Target, a peptidyl-prolyl cis-trans isomerase from Alphaproteobacteria: MHRRDLLALIGASIGLPVLAQPLQTMSQATDRLQVANNVRVDVETGQGKIVIELYVDRAPITTANFLRYVDQKRYDGATFFRASRAPGPADYGLIQGGLQGDPARVLKPIAHEPTTQTGIKHTDGVVSIARNAPGTATSDFFICVGDAPYLDADPNAPGDNAGFAAFGKVVEGMDVVRKIINLPTPGVAVNPVMKGQILEPPVPILSARRAAAL

Starting minibinder: MKRVERFLKEMKELKKQVKELLENKDKMSKEEYERRWKELKKKWREIQRKNIVILFSYNSHEELKYLD

Here is the predicted structure of the unmutated complex.
């Protein structure tokens, strides 16, 4: 590969105001452009509307995967089926939704995007993707209620230390999320880890659609 | 299933300790309650992190093979 491409990139030297700015201001402008590319998804549920903002530049693999399910309408008729509450007086934990790994309905698994790579940590309202081993995520996503730093990647931890791939955040409808996490969970848990966590009735996902541009 | 059984046993013990703490809240100082609560939350987080591979498996028969 020749060096001609580098020289062609230098030819547009117009005196832009950006050159007079300090490096911190340049970094802040880059961050605003990354946020400006975000996509919002309206998730209509049987308990109300949730709006999720996707960090498409930070987590491109995971957000593209979620948007494939949205654009193909694969979440229509899916459910929030799990509400996992941490023990204690304050309701915090997560709600999980999707197709429950149904092989007839899921798309191919995606590569794992750890929080150490994306910079998206598991805080209140963060949307993340469920998986077994790293690289097995498909349809299922969860929404944090409260901070969950134990879900972040931690390269110094033993065992499976890759965490979960956070890819978005709830920007409207956290009241709906908090309502769902507090609904009754008498459902049958085929997976014994989820005993006492299965919503019955499950909360339908009526639709998931790209929101209109703001 | 040995990881799942160990996880469920640890979670059951933690839930028992949480219940006992809540039942005795009025019998201790605010500072002692908050200290004990902080310790139980730490234990809960450690249990979750140790068991990441099983926390978000699907609720389906096809996913049971990943719990061992």
């Amino acid at each position: 590969m020749h060096r001609r491409d580098l020289l062609a990139l230098i030819g547009a030297s117009i005196g832009l105001p950006v050159l007079a700015q300090p490096l911190q201001t340049m970094s802040q402008a880059t961050d605003r452009l990354q946020v400006a590319n975000n996509v919002r998804v309206d998730v209509e549920t049987g308990q109300g509307k949730i709006v999720i903002e996707l960090y498409v530049d930070r987590a491109p693999i995971t957000t593209a995967n979620f948007l494939r399910y949205v654009d193909q309408k694969r979440y229509d008729g899916a459910t929030f089926f799990r509400a996992s509450r941490a023990p204690g007086p304050a309701d915090y934990g997560l709600i999980q939704g999707g197709l429950q790994g149904d092989p007839a309905r899921v798309l191919k698994p995606i590569a794992h995007e750890p929080t150490t790579q994306t910079g998206i940590k598991h805080t209140d309202g963060v949307v993340s993707i469920a998986r077994n081993a790293p690289g097995t995520a498909t349809s299922d996503f969860f929404i944090c209620v409260g901070d969950a730093p134990y879900l972040d990647a931690d390269p110094n931890a033993p065992g499976d230390n890759a965490g979960f791939a956070a890819f978005g955040k709830v920007v409207e409808g956290m009241d709906v999320v908090r309502k769902i996490i507090n609904l009754p969970t008498p459902g049958v848990a085929v997976n014994p880890v989820m005993k006492g966590q299965i919503l019955e009735p499950p909360v339908p996902i009526l639709s998931a659609r790209r929101a209109a541009a703001l | 299933m040995k990881r799942v059984e160990r996880f469920l046993k640890e979670m059951k013990e933690l839930k028992k300790q949480v219940k006992e703490l809540l039942e005795n809240k009025d019998k201790m100082s605010k500072e002692e309650y908050e200290r004990r609560w902080k310790e139980l939350k730490k234990k809960w987080r450690e249990i979750q992190r140790k068991n990441i591979v099983i926390l978000f498996s699907y609720n389906s028969h096809e996913e049971l093979k990943y719990l061992d």

All structures and binding effects below are computed, so they are plausible estimates rather than measurements.

## Mutant 1

F7D, R49H and L64F together reduced predicted binding sharply, and the starting design remained the template. Binder Phe7 had rested on target Val193, while binder Arg49 had engaged target Pro149 and Tyr150 and formed a salt bridge with Asp154. Binder Leu64 had been peripheral. The mutant could not be placed reliably, so a charge beside Val193 and the missing arginine were only possible causes.

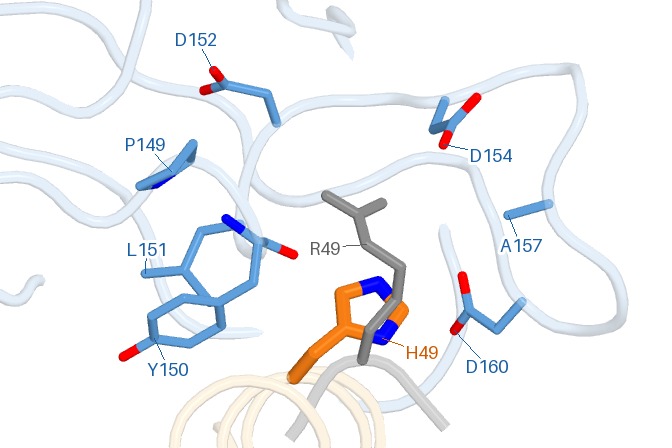
R49H, with the mutant laid onto the earlier pose, showing the old side chain in gray, the new one in orange, and target residues including Pro149, Tyr150 and Asp154 in blue. The close-ups each come from a single predicted structure, whose polar contacts are dashed; the text follows the consensus of the predictions, so the two can differ.

## Mutant 2

With L22I, S57L and E62D, predicted binding was essentially unchanged, and the template stayed. Binder Leu57 replaced serine's hydrogen bond to target Asn132 with simple packing, and the shorter Asp62 lost contact with target Pro103. Binder position 22 lay at the fringe. Neither lost interaction appeared essential.

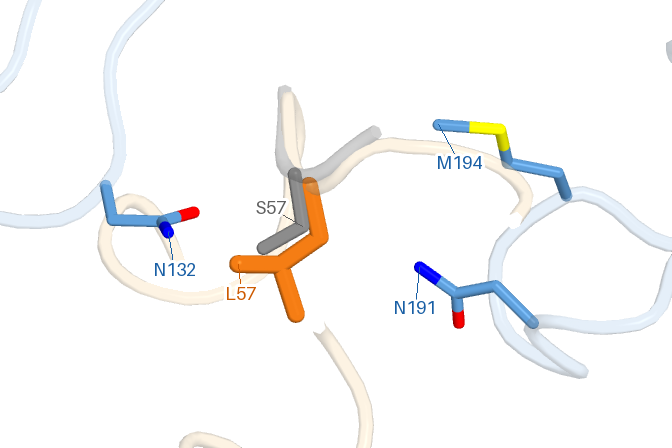
S57L beside target Asn132, Asn191 and Met194.

## Mutant 3

The single swap K41R, in helix 2, made the modelled interaction stronger. Lysine had found no stable partner, whereas arginine hydrogen-bonded to the backbone of target Pro87 and Ala90 and lay against Tyr92. Its flat guanidinium group, rich in donors, probably suited the loop's carbonyls and the nearby ring. This mutant became the template.

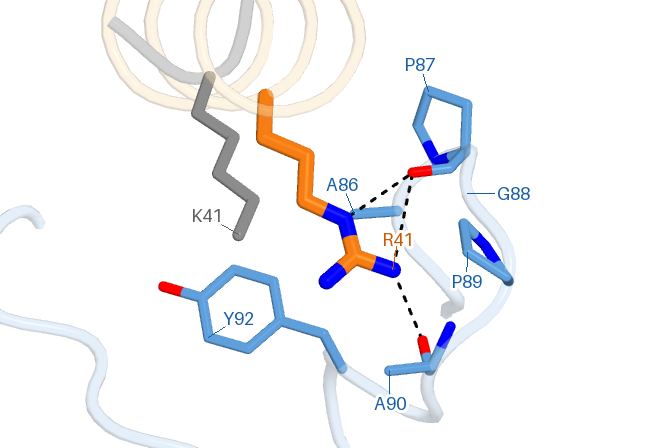
K41R with target Pro87, Ala90 and Tyr92.

## Mutant 4

F7Y, in helix 1, left computed binding about level and was not kept. Either ring sat against target Val193, and the added hydroxyl gained no target contact.

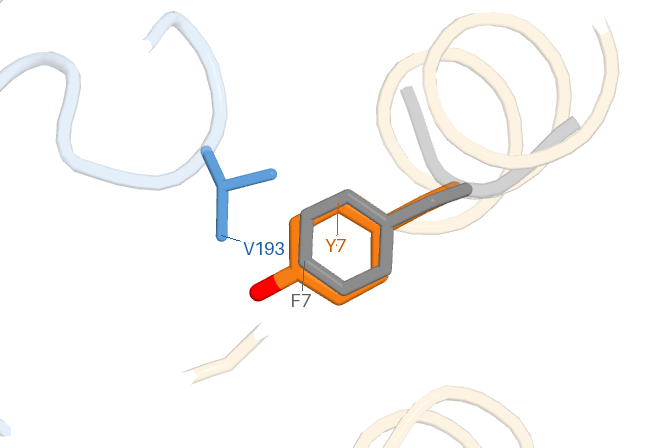
F7Y next to target Val193.

## Mutant 5

Computed binding went down with L8F, Y58V and N59Q, which were dropped. In the binder's loop, Tyr58 had covered target Gln100, Gly101 and Asp140 and hydrogen-bonded to Thr138; valine hardly reached that surface. Binder Gln59 lost asparagine's bonds to the backbone of target Val188, Val190 and Asn191. These losses presumably outweighed the new contact between binder Phe8 and target Val193.

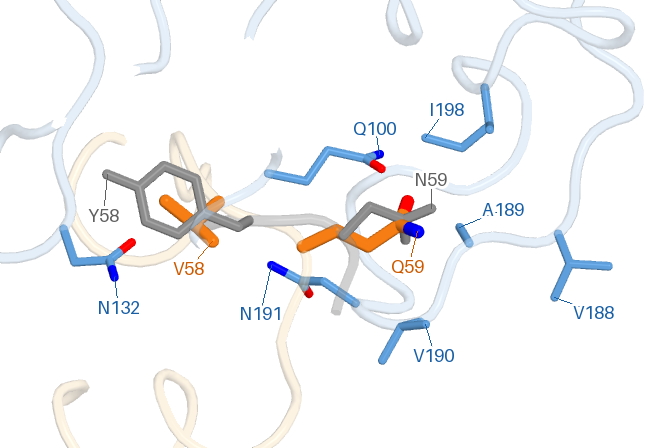
Y58V and N59Q among target Gln100, Val188, Val190 and Asn191.

## Mutant 6

V18M with L55D was computed to be strongly unfavorable, so the template stood. Binder Met18 still met target Pro87, but Asp55 lost leucine's backbone hydrogen bond to target Arg82. The binder shifted, and its Arg41 let go of the target backbone. Although aspartate might seem a natural partner for Arg82, no salt bridge formed, and an unpaired charge may have displaced the chain.

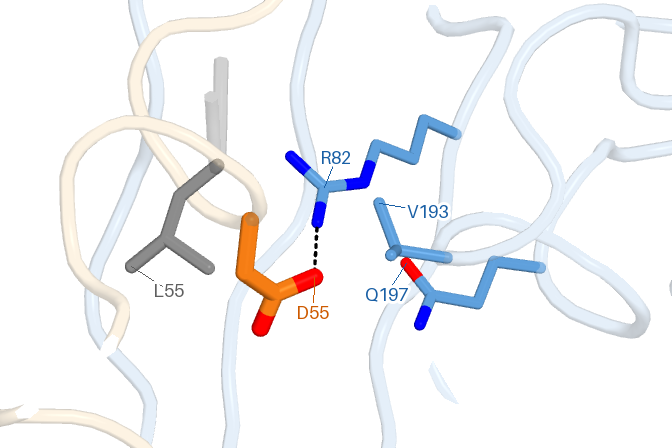
L55D near target Arg82, Val193 and Gln197.

## Mutant 7

Combining V18A, R41P and R49W left predicted binding roughly unchanged, and none was carried forward. Binder Ala18 still touched target Pro87. Binder Pro41 traded arginine's hydrogen bonds for contact with target Gly88 and Pro89. Binder Trp49 gave up a bond to target Asp160 but spread across Tyr150, Asn156, Ala157 and Pro158. The added packing may have offset the polar losses.

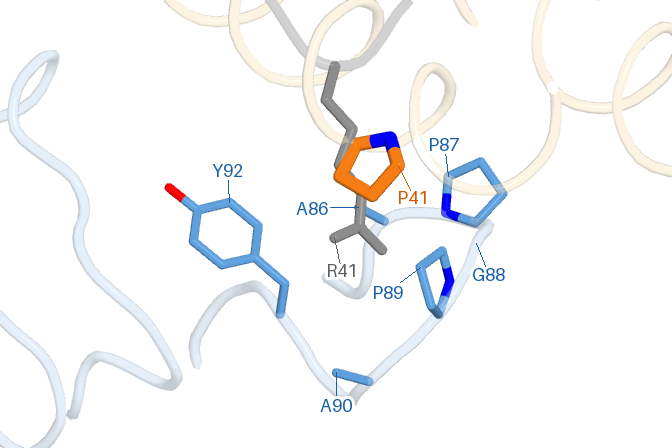
R41P against target Pro87, Gly88, Pro89 and Tyr92.

## Mutant 8

Pairing L14R with R41P made the modelled interaction far weaker, and both were discarded. No dependable binding geometry emerged. Binder Leu14 had skimmed target Pro87, and Arg41 had bonded to that same loop. Since Pro41 had been tolerated in mutant 7, the cause might have been the new charge at 14, or a helix-straining proline without its earlier companion swaps.

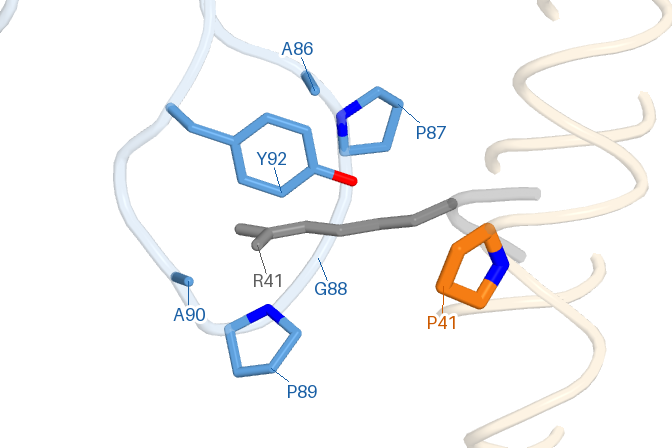
R41P with the target loop from Ala86 to Ala90, and Tyr92.

## Mutant 9

V4T, Q48M and L67F reduced predicted binding and were not retained. Binder position 4 moved from target Pro192 to Val193, Met48 kept glutamine's contact with target Tyr150, and Phe67 largely lost leucine's contact with target Asn191. Hydrogen bonds from binder Arg41, Ser57 and Tyr58 also disappeared. The contacts did not single out a responsible swap.

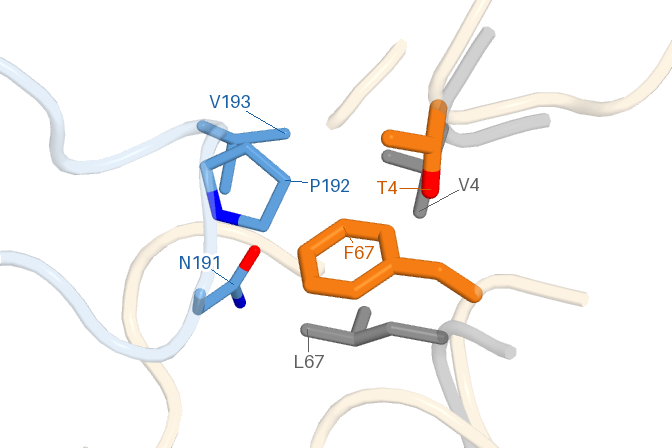
V4T and L67F around target Asn191, Pro192 and Val193.

## Mutant 10

With W37F and I52L, computed binding went up, giving a new template. Both helix 2 side chains touched less than before: Phe37 kept target Pro89 but left Pro87 and Gly88, and Leu52 kept target Phe164 but left Leu151 and Asp160. However, binder Arg41 gained a salt bridge to target Asp91 and moved a backbone bond from Ala90 to Pro89, while the backbone of binder Val53 bonded to target Asp160. The benefit was plausibly indirect, through better seating of the helix.

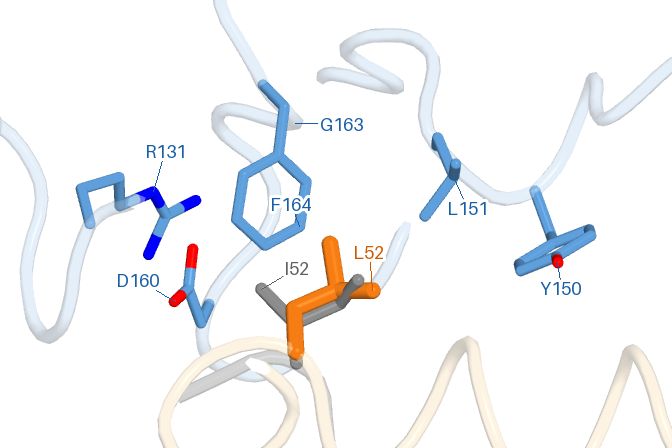
I52L beside target Leu151, Asp160 and Phe164.

## Mutant 11

The modelled interaction got weaker with F37W, W44Y and F56N, so the template was retained. Binder Phe56 had filled a largely hydrophobic pocket of target Leu94, Gln96, Ala130, Phe142 and Phe164, which the small, polar asparagine vacated. That seemed the likeliest cost, as binder Tyr44 kept most of tryptophan's contacts and Trp37 still met target Pro89. The salt bridge from binder Arg41 was lost too.

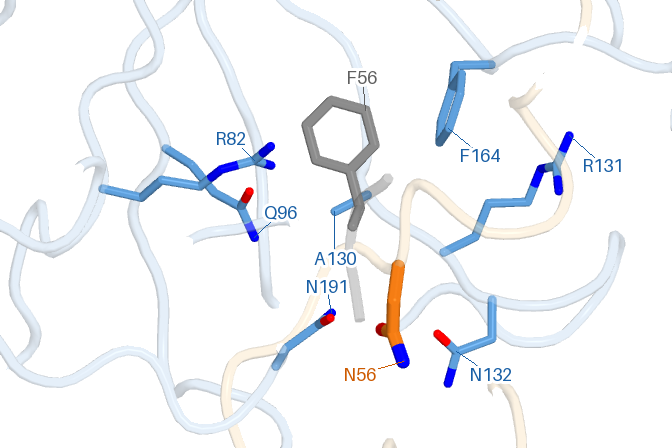
F56N with target Arg82, Gln96, Ala130 and Phe164.

## Mutant 12

F7Y, K9E and S57N improved predicted binding, and all entered the template. Binder Ser57 had by now only grazed the target; asparagine lay against target Asn132 and made a backbone hydrogen bond to Asn191. Binder Tyr7 stayed on target Val193, and position 9 had no lasting contact either way. Because F7Y alone had been neutral, S57N was a plausible contributor, though it was not isolated here.

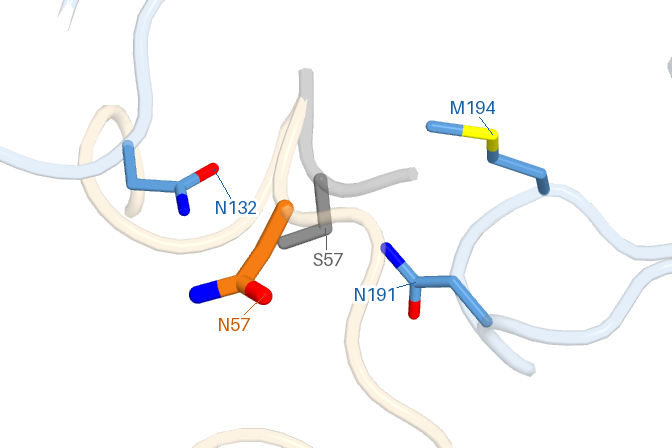
S57N near target Asn132, Asn191 and Met194.

## Mutant 13

K15D, F37H and R41K were computed to be unfavorable together and were set aside. Binder Asp15 lost lysine's contact with target Pro87, and His37 moved from target Pro89 to a bond with the Gly88 backbone. Binder Lys41 still touched target Tyr92 but held neither Pro89 nor Asp91. As in mutant 3, positive charge alone seemed a poor substitute for arginine's geometry.

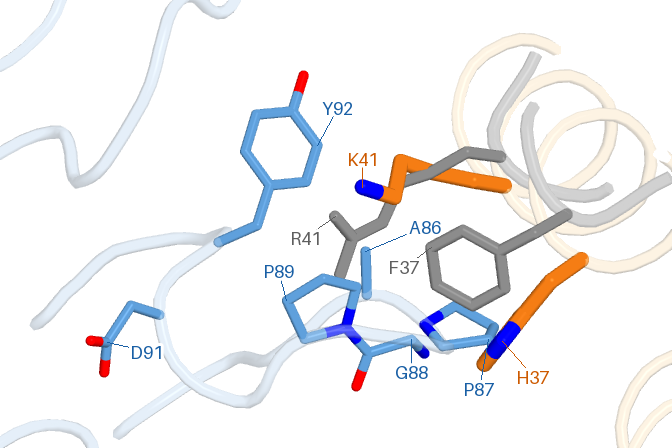
R41K and F37H along target Gly88, Pro89, Asp91 and Tyr92.

## Mutant 14

Predicted binding was reduced by L52G, N57D and L64F, leaving the template as it was. Binder Gly52 had no side chain to reach target Phe164, and Asp57 left target Asn132 and Asn191 for Gly101. Binder Phe64 picked up target Asn191 and Val193, but the binder settled differently and its Leu55 lost the bond to target Arg82. Glycine may also have loosened the end of helix 2.

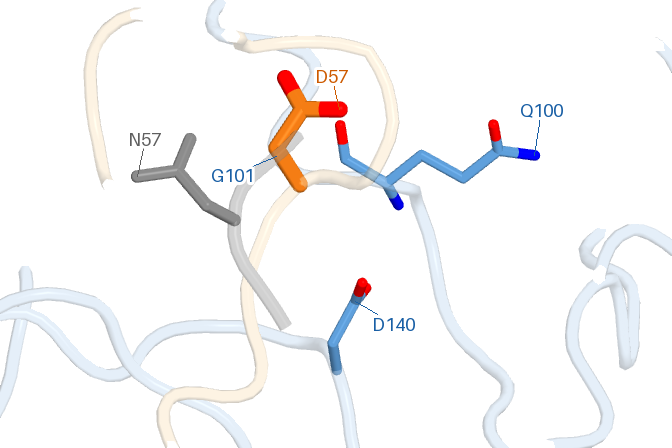
N57D, with the old binder laid onto the new pose, near target Gln100, Gly101 and Asp140.

## Mutant 15

Y58W and N59Q made little difference to computed binding and were not adopted. Binder Trp58 stayed on target Gln100 and Gly101, exchanging contact with Asp140 for a bond to the Gln100 backbone. Binder position 59 was marginal before and after. Set beside mutant 5, this suggested that a large ring suited position 58, although Asn59 had been more engaged in that earlier template.

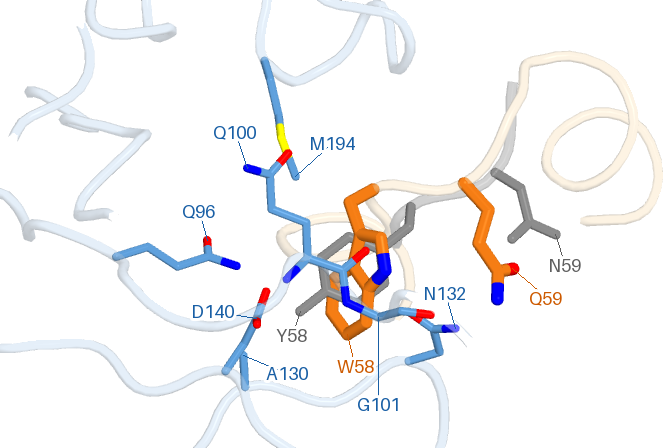
Y58W and N59Q with target Gln100, Gly101, Asn132 and Asp140.

## Mutant 16

On its own, V18F weakened the modelled interaction and was rejected. Phenylalanine touched target Pro87 as valine had, but binder Met11, Leu14 and Lys15 all came off that proline. The bulky ring probably propped helix 1 away, a cost that new contacts from binder Phe37 and Arg41 did not repay.

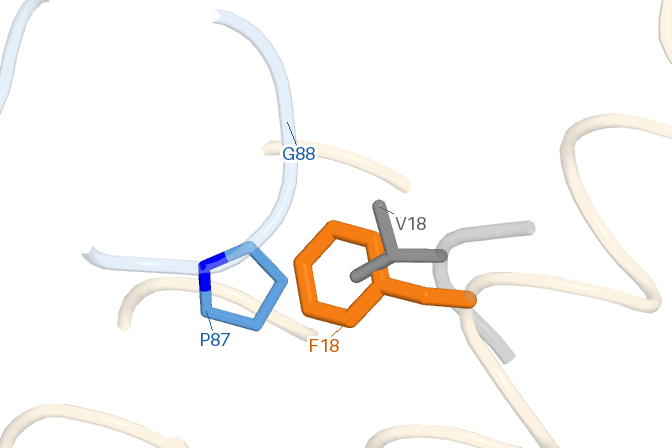
V18F beside target Pro87 and Gly88.

## Mutant 17

After V53E and N57S, predicted binding was about the same, and the template stayed. Binder Val53 had touched and backbone-bonded to target Asp160; glutamate put a like charge beside it, with no evident net penalty. Binder Ser57 kept the backbone bond to target Asn191 and hydrogen-bonded to Asn132, so asparagine was apparently not required for this arrangement.

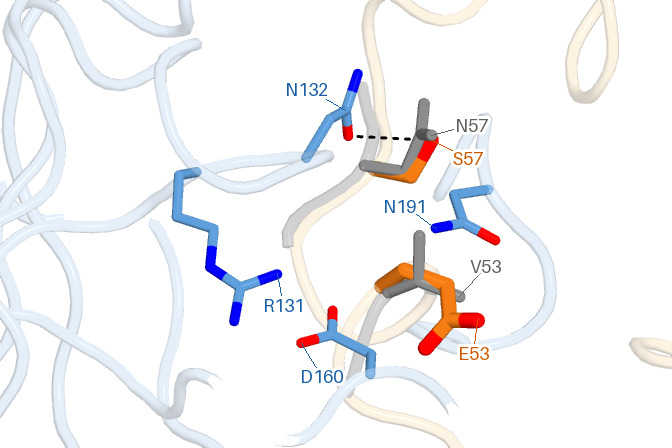
V53E and N57S near target Asn132, Asp160 and Asn191.

## Mutant 18

The reversion L52I left the modelled interaction about as strong as before and was not kept. Like leucine, binder Ile52 met target Phe164, and it also reached Asp160. Either isomer seemed adequate, hinting that the gain in mutant 10 owed more to W37F or to its context.

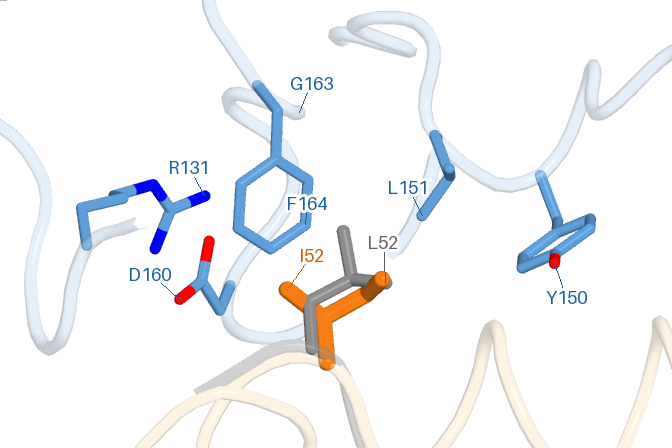
L52I with target Leu151, Asp160 and Phe164.

## The best design

The best design overall was mutant 12, carrying F7Y, K9E, W37F, K41R, I52L and S57N relative to the start. Its predicted binding was greatly improved, and its interface was modelled with confidence.

Final sequence: MKRVERYLEEMKELKKQVKELLENKDKMSKEEYERRFKELRKKWREIQRKNLVILFNYNSHEELKYLD

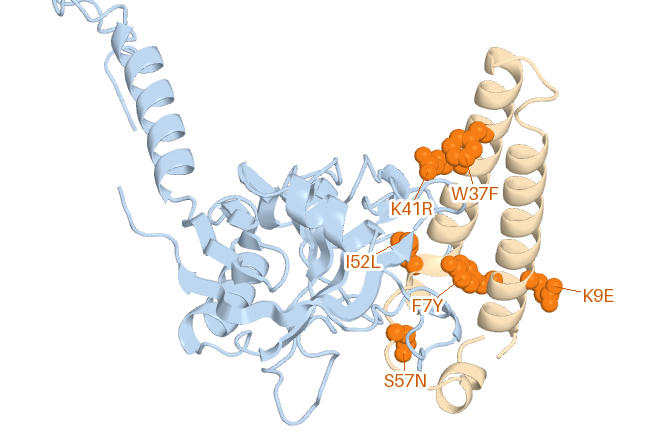
The whole final complex, with the target in pale blue, the binder in pale orange, and side chains that differ from the start as orange spheres.

## What the target wants from a binder

The predictions favored a binder loop with Phe56 in the pocket lined by target Leu94, Phe142 and Phe164, and a large aromatic at 58 over target Gln100 and Gly101. Asparagine or serine suited position 57, and leucine or isoleucine suited 52. Backbone hydrogen bonds tied binder positions 53, 54 and 55 to target Asp160, Asn191 and Arg82, respectively.

Along the target loop from Ala86 to Tyr92, the predictions preferred arginine over lysine at binder position 41, in a design with Phe37 and Trp44 alongside. A compact residue at 18 let helix 1 close around target Pro87. Binder positions 44, 45, 48 and 49 covered target Tyr150, while nonpolar or aromatic side chains at 4, 7 and 8 covered target Pro192 and Val193.

The clearest thing to avoid was a bulky ring at binder position 18. Aspartate at 7, 15, 55 or 57, arginine at 14, glycine at 52, and small replacements for the rings at 56 and 58 all accompanied weaker predicted binding, though each was tested only alongside other swaps.